User: A histidine sits in a loop of my target, a BlaI/MecI/CopY family transcriptional regulator from Eubacteriales, just ahead of a short helix carrying a glutamate. How does my nanobody meet this site?

Target: MEGTKENDVAHLFKKDLAARRWQAGQFSIRCKGVVPLMKRKKAHQLTNSELILMEILWQADHPLCRPEIISAAVNERGEPLFAVSSFHLLVNELLEKGYIKVTNGTGRGRKHARSYAPTLTRNQHFALQIVQSGNFAPMDIPDIVCSLLQYAKVDDASMVLHKIEEQAEQVTAAY

Starting nanobody: EVQLVESGGGVVQPGGSLRLSCVASRIIRNINLLAWYRQTPGNQRDWLATITLDGLTSYADSVKGRFTVSRDNAKNTVYLQMNSLRPEDTALYYCRDLVFGYWGQGTLVTVSS

Folding the sequences together gives this model.
């Protein structure tokens, strides 16, 4: 594990991943079932501002409404990461591209505030981007996995590979 | 380094009240978006409530009407007021900064019959 991180998200993500991978229920949810191909217009990269908005939504584990998203879109100095006036455009682009969906807010008879959630988890999103690349073939997967293990400097590659083997039947059974 | 500290947990009777505090260190200049969670053994953490810098609040249906989140910006502190507590509210309670992803260490609330 990368033990000394300045990036809060990366540090929490890596520690949480190890713990979550040993919690059979949560780990199997990530590998379980078929995730339908999203209706995306093309394999274009998200803009920087769009990615920032996606990272805010992925970090949250519940849908967020506009004021919550804007409150989270700040750097460590409290400066906005994108102009508040850009929110509507960013959300409409992400909705149109199929990266987010509208959910009902807490509809307690007050106001029906729109909330937004990602259509895929962060891991599913990045896996889909790899699969949708122009020259991808399923036979590339072993090399891609080995590259991930190398770049992440995984200490126990055998454990990771074993976990992949355990979950592979669930993925193929769903097809 | 510790960025968020929860306090105020303890043992209360059913129907009782408890106020939790989440104090942010000076490294977190302002708490722009903070949420409360709880966790029972063997389960994932459940979202309870969120508060923005401007004081806008949202609540999970399970706690709406019983729990109230508030903040004191001068103290860089967010509170969770829990009223009408039930045995099923027994859990480890966490605060989380949703801007940078920091978690507190948790504070235990036990509602004994």
């Amino acid at each position: 594990m990368e033990g000394t991180k300045e990036n809060d998200v990366a540090h929490l993500f890596k520690k949480d991943l190890a713990a979550r991978r040993w919690q059979a229920g949560q780990f199997s949810i990530r590998c379980k079932g078929v995730v339908p191909l999203m209706k995306r217009k093309k394999a274009h990269q998200l803009t920087n501002s769009e990615l920032i908005l996606m990272e805010i939504l992925w970090q949250a584990d519940h849908p967020l409404c506009r004021p919550e998203i804007i409150s989270a879109a700040v750097n460590e100095r409290g400066e906005p990461l994108f102009a508040v006036s850009s929110f509507h455009l960013l959300v409409n682009e992400l909705l149109e591209k199929g990266y987010i969906k509208v959910t009902n807010g807490t509809g307690r008879g007050r106001k029906h505030a729109r909330s937004y959630a990602p259509t895929l988890t962060r891991n599913q999103h990045f896996a889909l981007q790899i699969v949708q690349s122009g020259n991808f073939a399923p036979m590339d997967i072993p090399d891609i996995v080995c590259s991930l293990l190398q770049y992440a400097k995984v200490d126990d590659a055998s454990m990771v590979l074993h976990k992949i083997e355990e979950q592979a039947e669930q993925v193929t059974a769903a097809y | 380094e510790v960025q968020l500290v929860e306090s105020g947990g303890g043992v209360v009777q059913p129907g009782g009240s408890l106020r939790l505090s989440c104090v942010a260190s000076r490294i977190i200049r302002n708490i722009n978006l903070l949420a409360w969670y709880r966790q029972t053994p063997g389960n994932q953490r459940d979202w309870l409530a969120t508060i923005t810098l401007d004081g806008l609040t949202s609540y999970a249906d399970s706690v709406k009407g019983r729990f109230t989140v508030s903040r004191d910006n001068a103290k860089n502190t967010v509170y969770l007021q829990m009223n009408s507590l039930r045995p099923e509210d027994t859990a480890l309670y966490y605060c989380r900064d949703l801007v940078f992803g920091y978690w507190g260490q948790g504070t235990l609330v036990t509602v004994s019959s």

Expert: All structures and outcomes here are computed predictions, untested by experiment. Numbering runs sequentially along each chain, without an antibody scheme.

The target's His62 hydrogen bonds with the binder's Trp47 and Thr50, and its Glu68 with binder Ser58. The binder's CDR3 loop meets target Gln59 and rests Phe100 against target Asn75 and Glu76.

User: True or false: R29Y+L33V+S58G+L98M binds less well than the starting sequence.

Expert: True, it is predicted to bind far less well, and no reliable pose emerges. Binder Gly58 lacks the hydroxyl that bonds to target Glu68, and Val33 has less reach toward the target helix than leucine. Either could contribute, but the swaps aren't separated.

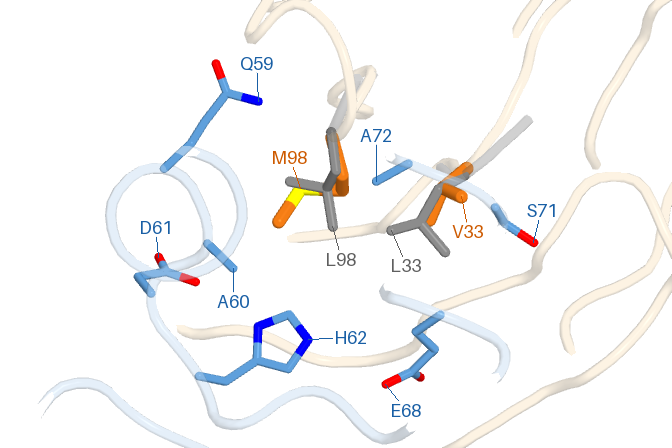
L98M and L33V overlaid on the parent pose near target Gln59, His62 and Glu68, with old side chains gray, new ones orange and target residues blue. Here and below, any dashes link polar atoms that lie close in one sampled model; some don't hold up in repeat predictions, and the text doesn't count them.

User: Up, down or flat: how does T50W+L53Y+L98G+Y102H affect binding?

Expert: Far down, by prediction, with no dependable placement. Binder Thr50 fits against target His62 and Glu68, so a bulky tryptophan may crowd that spot.

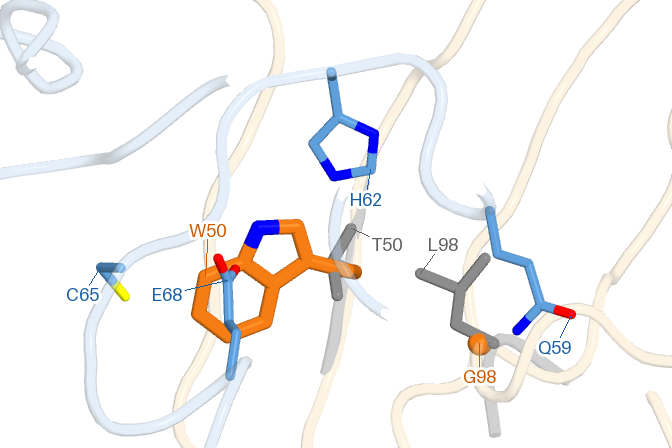
L98G and T50W overlaid on the parent pose near target Gln59, His62 and Glu68.

User: What happens to binding with S58K+F100L+Y102N?

Expert: Predicted binding stays about level, so the parent sequence stands. Binder Lys58 makes a salt bridge with target Glu68 and hydrogen bonds to Ser115 and the Pro63 backbone. Binder Leu100, however, loses phenylalanine's packing against target Asn75 and Glu76. Gains and losses may cancel.

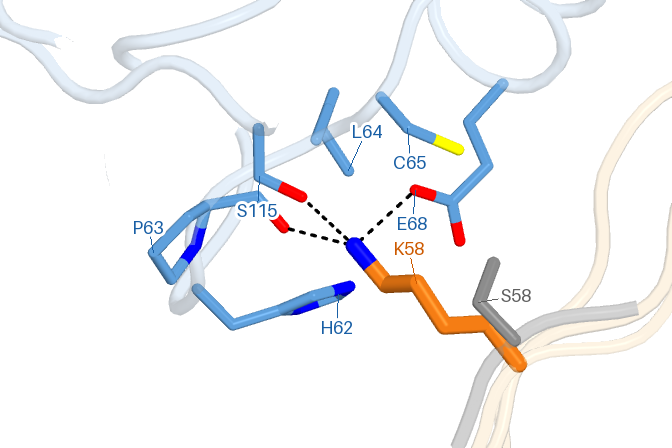
S58K with target Pro63, Glu68 and Ser115.

User: Would you keep L56Y or drop it?

Expert: Keep it; predicted binding improves, and this becomes the parent sequence. Binder Leu56 rests only on target Pro67, while tyrosine also covers Cys65 and Glu68, probably because its ring offers a broader surface. The backbones of binder Asn32 and Leu53 also gain hydrogen bonds to target Ser71, though CDR3 sheds some contacts.

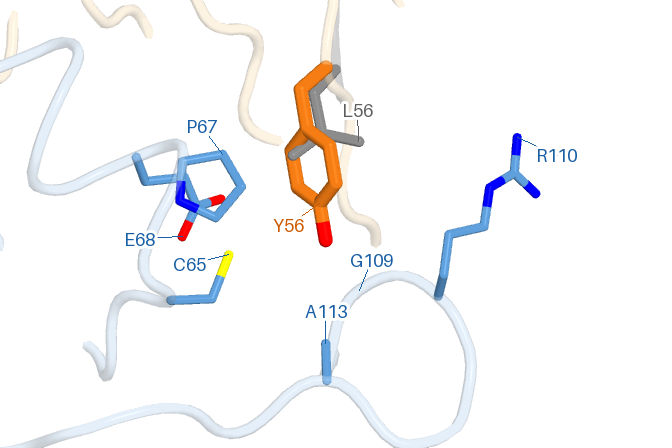
L56Y with target Cys65, Pro67 and Glu68.

User: Compared with the parent sequence, does S58L+L98M+G101P improve binding?

Expert: No, predicted binding declines steeply, leaving no trustworthy pose. Binder Leu58 cannot reproduce serine's hydrogen bond to target Glu68, and Pro101 may restrict the CDR3 backbone.

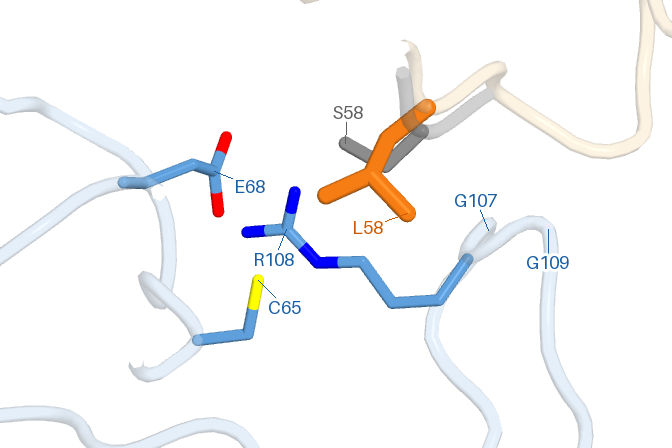
S58L with target Cys65, Glu68 and Arg108.

User: I28T+N32P+G101N: keep or toss?

Expert: Keep; modelled binding improves, and all these swaps carry forward. Binder Asn101 packs against target Gln59, which glycine only grazes. Binder Pro32 retains the contacts with target Ser71 and Val74, perhaps while stiffening CDR1. Binder Thr28 makes no lasting contact, but neighboring Arg29 gains a hydrogen bond to the target's Glu76 backbone. No single swap can take the credit.

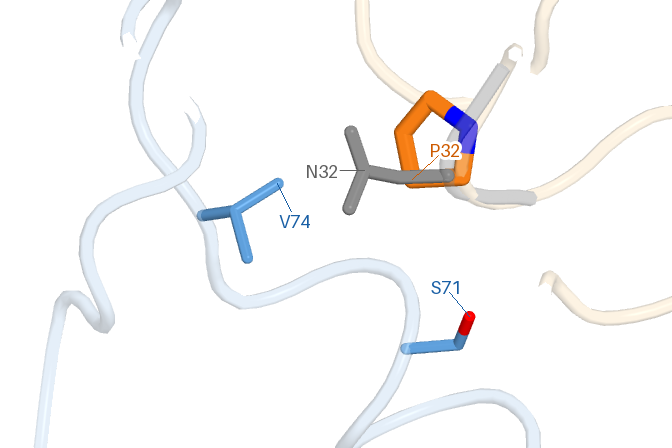
N32P with target Ser71 and Val74.

User: True or false: N30P binds less well than the parent sequence.

Expert: False; it is predicted to bind about as well. Neither asparagine nor proline at binder position 30 holds a target contact. The parent sequence stays.

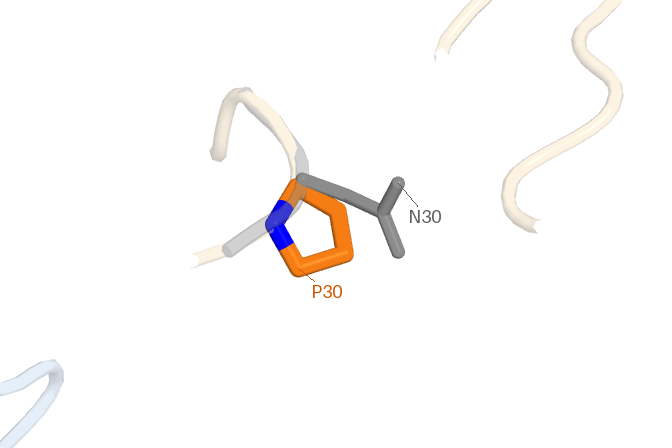
N30P with the parent overlaid on the new pose and no target residue close enough to draw.

User: Up, down or flat for R29G+I31L+F100H?

Expert: Down, in the prediction. Binder Gly29 gives up arginine's hydrogen bonds to the backbone of target Glu76 and Arg77, and binder His100 leaves target Asn75 and Glu76. Both losses fall on the same target loop, while binder position 31 stays out of contact.

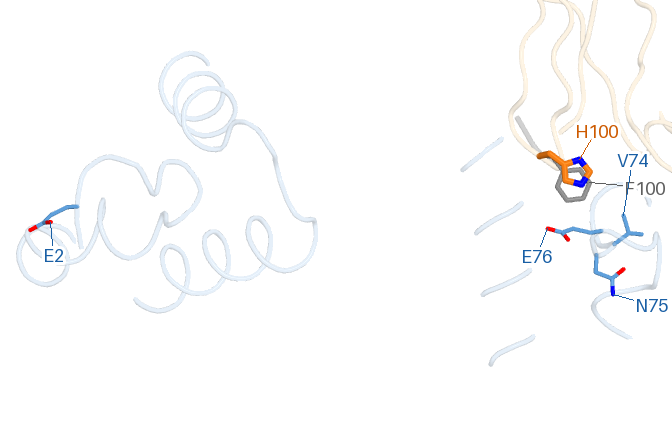
F100H with target Val74, Asn75 and Glu76.

User: What does R29V+L53Y+Y59F do to binding?

Expert: Computed binding stays roughly put, and the parent sequence is unchanged. Binder Val29 loses arginine's hydrogen bonds but still touches target Arg77, suggesting those bonds are dispensable. Binder Tyr53 keeps the backbone bond to target Ser71, and binder position 59 remains off the interface.

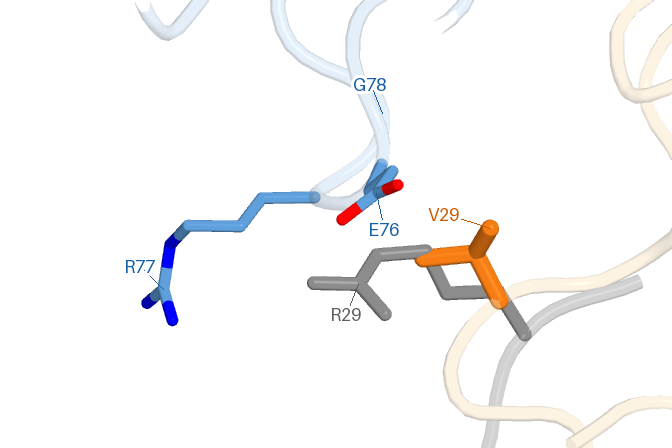
R29V near target Glu76, Arg77 and Gly78, with the parent overlaid on the new pose.

User: Would you keep or drop T50H+T52S+V99L+N101L?

Expert: Drop it; predicted binding suffers badly, and the mutant has no convincing pose. The swaps alter both the binder threonines on target Glu68 and the CDR3 residues on target Gln59, so the trouble could lie in either patch.

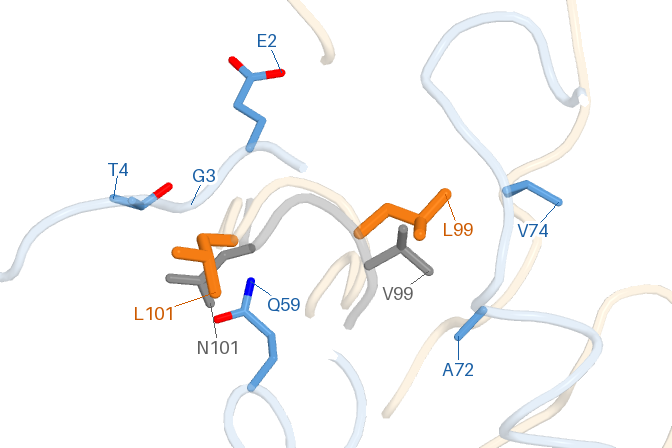
V99L and N101L overlaid on the parent pose near target Gln59, Ala72 and Val74.

User: Does N30P+Y56H+S58T+V99P improve on the parent sequence?

Expert: Yes, predicted binding improves, making this the new parent sequence. Binder Thr58 keeps the hydrogen bond to target Glu68 and adds packing, plausibly through its extra methyl group. Binder Pro99 preserves valine's contacts with target Gln59 and Ala72, while binder His56 keeps target Pro67 but releases Cys65. Binder Pro30 still makes no contact, though nearby Thr28 now bonds to the target's Glu76 backbone. The gain belongs to the combination.

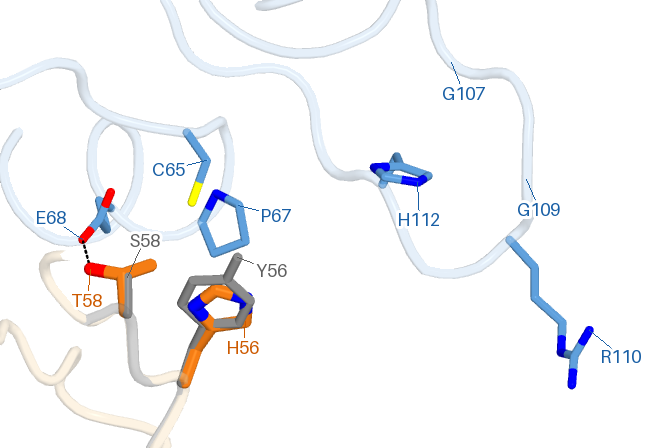
Y56H and S58T with target Cys65, Pro67 and Glu68.

User: T50I+L53F+R96Y+F100S: keep or toss?

Expert: Toss; expected binding is far worse, with no reliable complex. Binder Ile50 lacks a hydroxyl for target His62. The mutant also removes the arginine that bonds to the target's Gln59 backbone and the ring that covers its Val74 to Glu76. Any of these could matter.

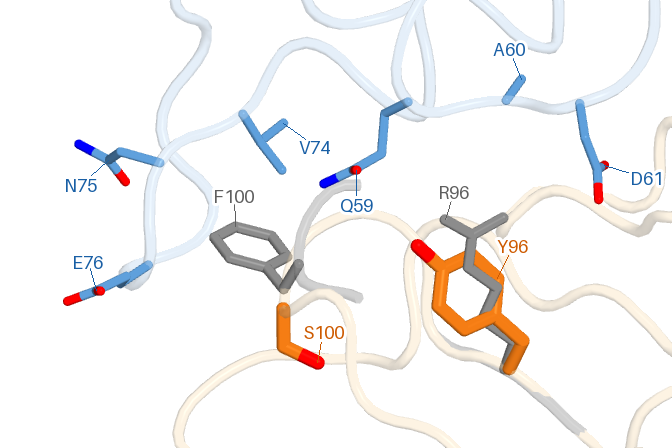
F100S and R96Y overlaid on the parent pose near target Gln59, Val74 and Glu76.

User: True or false: P32I+L53W+L98F weakens binding.

Expert: True, it is predicted to bind less well. Binder Phe98 reaches target Ala72, but the pose moves, and binder positions 32 and 53 lose their backbone bonds to target Ser71. Binder Tyr37 also parts from target Asp61. The added bulk may displace the binder from these polar contacts.

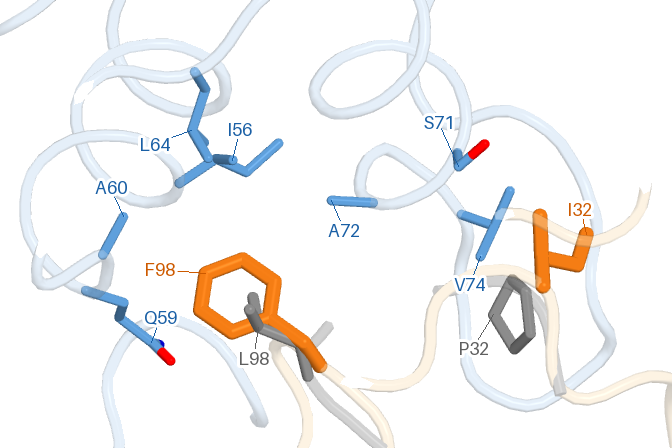
L98F and P32I near target Gln59, Ser71 and Ala72, with the parent overlaid on the new pose.

User: Up, down or flat with T28R+L53T+L98W?

Expert: Down, as modelled. Binder Trp98 adds packing on target Ile56 and Ala72, yet the binder settles differently and loses hydrogen bonds to target His62 and Ser71. Binder Arg28 also lacks threonine's bond to target Glu76. Again, a large ring at binder position 98 accompanies a displaced pose.

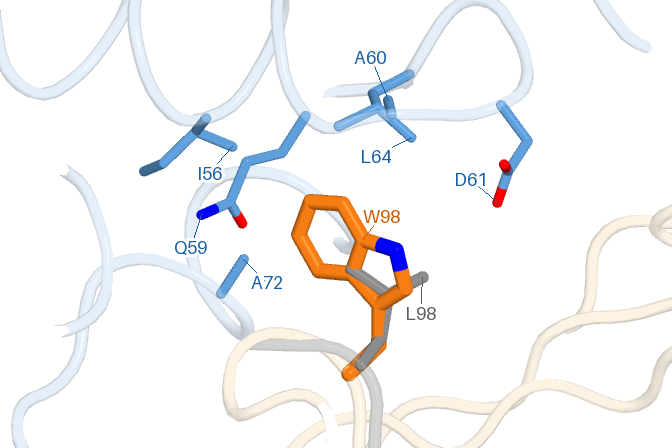
L98W near target Ile56, Gln59 and Ala72, with the parent overlaid on the new pose.

User: What happens with L53N+F100Y+N101E?

Expert: Predicted binding decreases greatly. Binder Asn53, Tyr100 and Glu101 only brush target Ser71, Val74 and Gln59, respectively, where their predecessors bond or pack. Binder Pro32 loses its bond to target Ser71 too, so several patches loosen together.

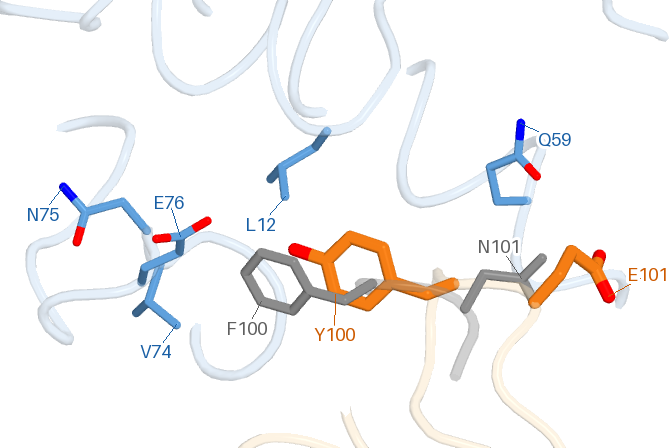
F100Y and N101E with target Gln59, Val74, Asn75 and Glu76.

User: Would you keep R29T+P32L+L53D or drop it?

Expert: Drop it; computed binding suffers heavily. Binder Thr29 touches only target Arg77, where arginine spans Glu76 to Gly78. Binder Leu32 and Asp53 both lose the backbone bonds to target Ser71. Side chains can affect such bonds by changing a loop's shape, which may be happening here.

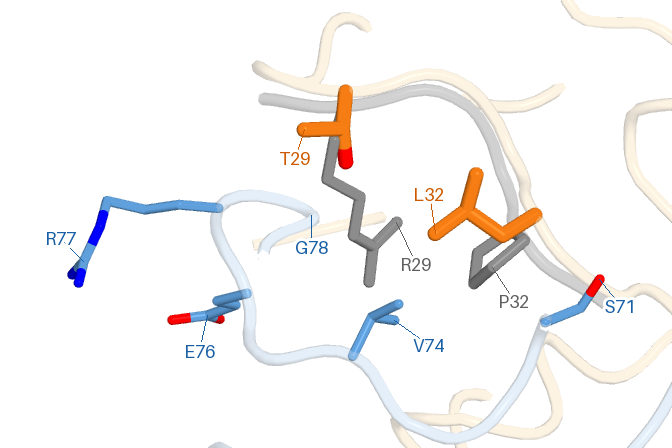
R29T and P32L near target Ser71, Val74 and Arg77, with the parent overlaid on the new pose.

User: Against the parent sequence, is binding improved by R29G+T58S+F100H?

Expert: No, it is predicted to decline sharply. The pose changes, binder Gly29 has no stable contact, and Ser58 keeps its bond to target Glu68 but loses the packing. Binder His100 bonds to target Glu76 in place of phenylalanine's broad contact. R29G and F100H also appear together in an earlier losing mutant, which suggests that covering this target loop matters.

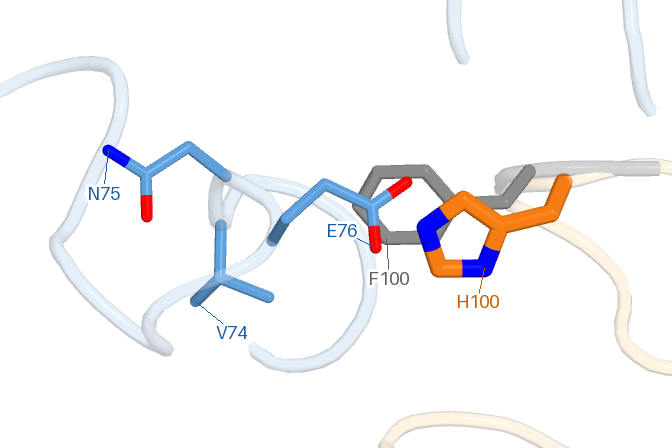
F100H with target Val74, Asn75 and Glu76.

User: T50K+P99F+F100L+N101P: keep or toss?

Expert: Toss; predicted binding worsens greatly, and no credible pose remains. Binder Lys50 puts a long, charged chain where threonine fits against target His62, but the reworked CDR3 could equally be responsible.

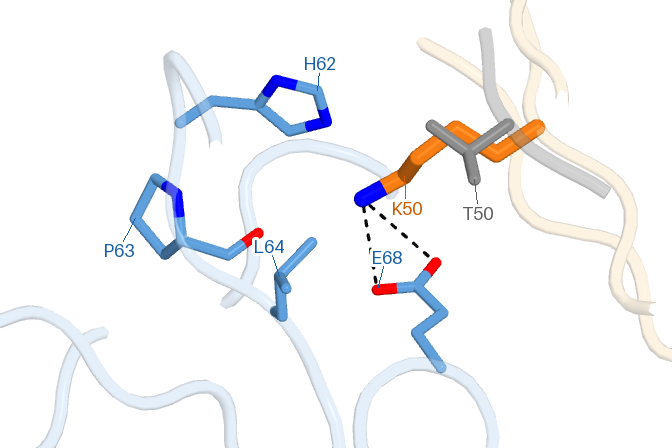
T50K with target His62, Pro63, Leu64 and Glu68.

User: Which design comes out best?

Expert: The one carrying I28T+N30P+N32P+L56H+S58T+V99P+G101N. It is predicted to bind far better than the start, with a confidently modelled interface.

Final nanobody: EVQLVESGGGVVQPGGSLRLSCVASRITRPIPLLAWYRQTPGNQRDWLATITLDGHTTYADSVKGRFTVSRDNAKNTVYLQMNSLRPEDTALYYCRDLPFNYWGQGTLVTVSS

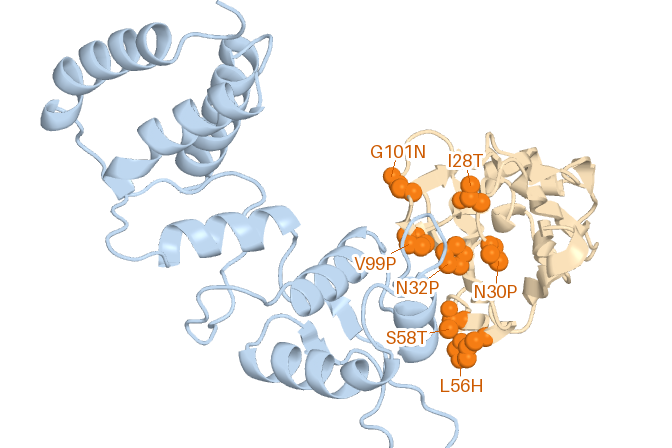
The whole final complex, with the target pale blue, the binder pale orange and side chains that differ from the start as orange spheres.

User: What does this target want from a binder?

Expert: At the center, the predictions favor small hydroxyl-bearing side chains: binder Thr50 on target His62, and binder Thr52 and Thr58 on target Glu68. Binder rings surround them, with Tyr37, Trp47 and a tyrosine or histidine at 56 meeting target Asp61, His62 and Pro67, respectively.

They also favor loops that present their backbone for hydrogen bonding, as binder Pro32 and Leu53 do to target Ser71, and binder Pro99 does to target Gln59. Binder Arg96, Leu98 and Asn101 gather around that glutamine, while binder Thr28, Arg29 and Phe100 cover the target loop from Val74 to Gly78.

On the binder, the predictions argue against replacing Thr50 or Pro32, placing glycine or leucine at 58, adding a large aromatic at 98, and removing Arg29 and Phe100 together. Those cautions all come from combined swaps, so each is an inference. Overall, the predictions favor added packing when the hydrogen bonds to target His62, Glu68 and Ser71 survive.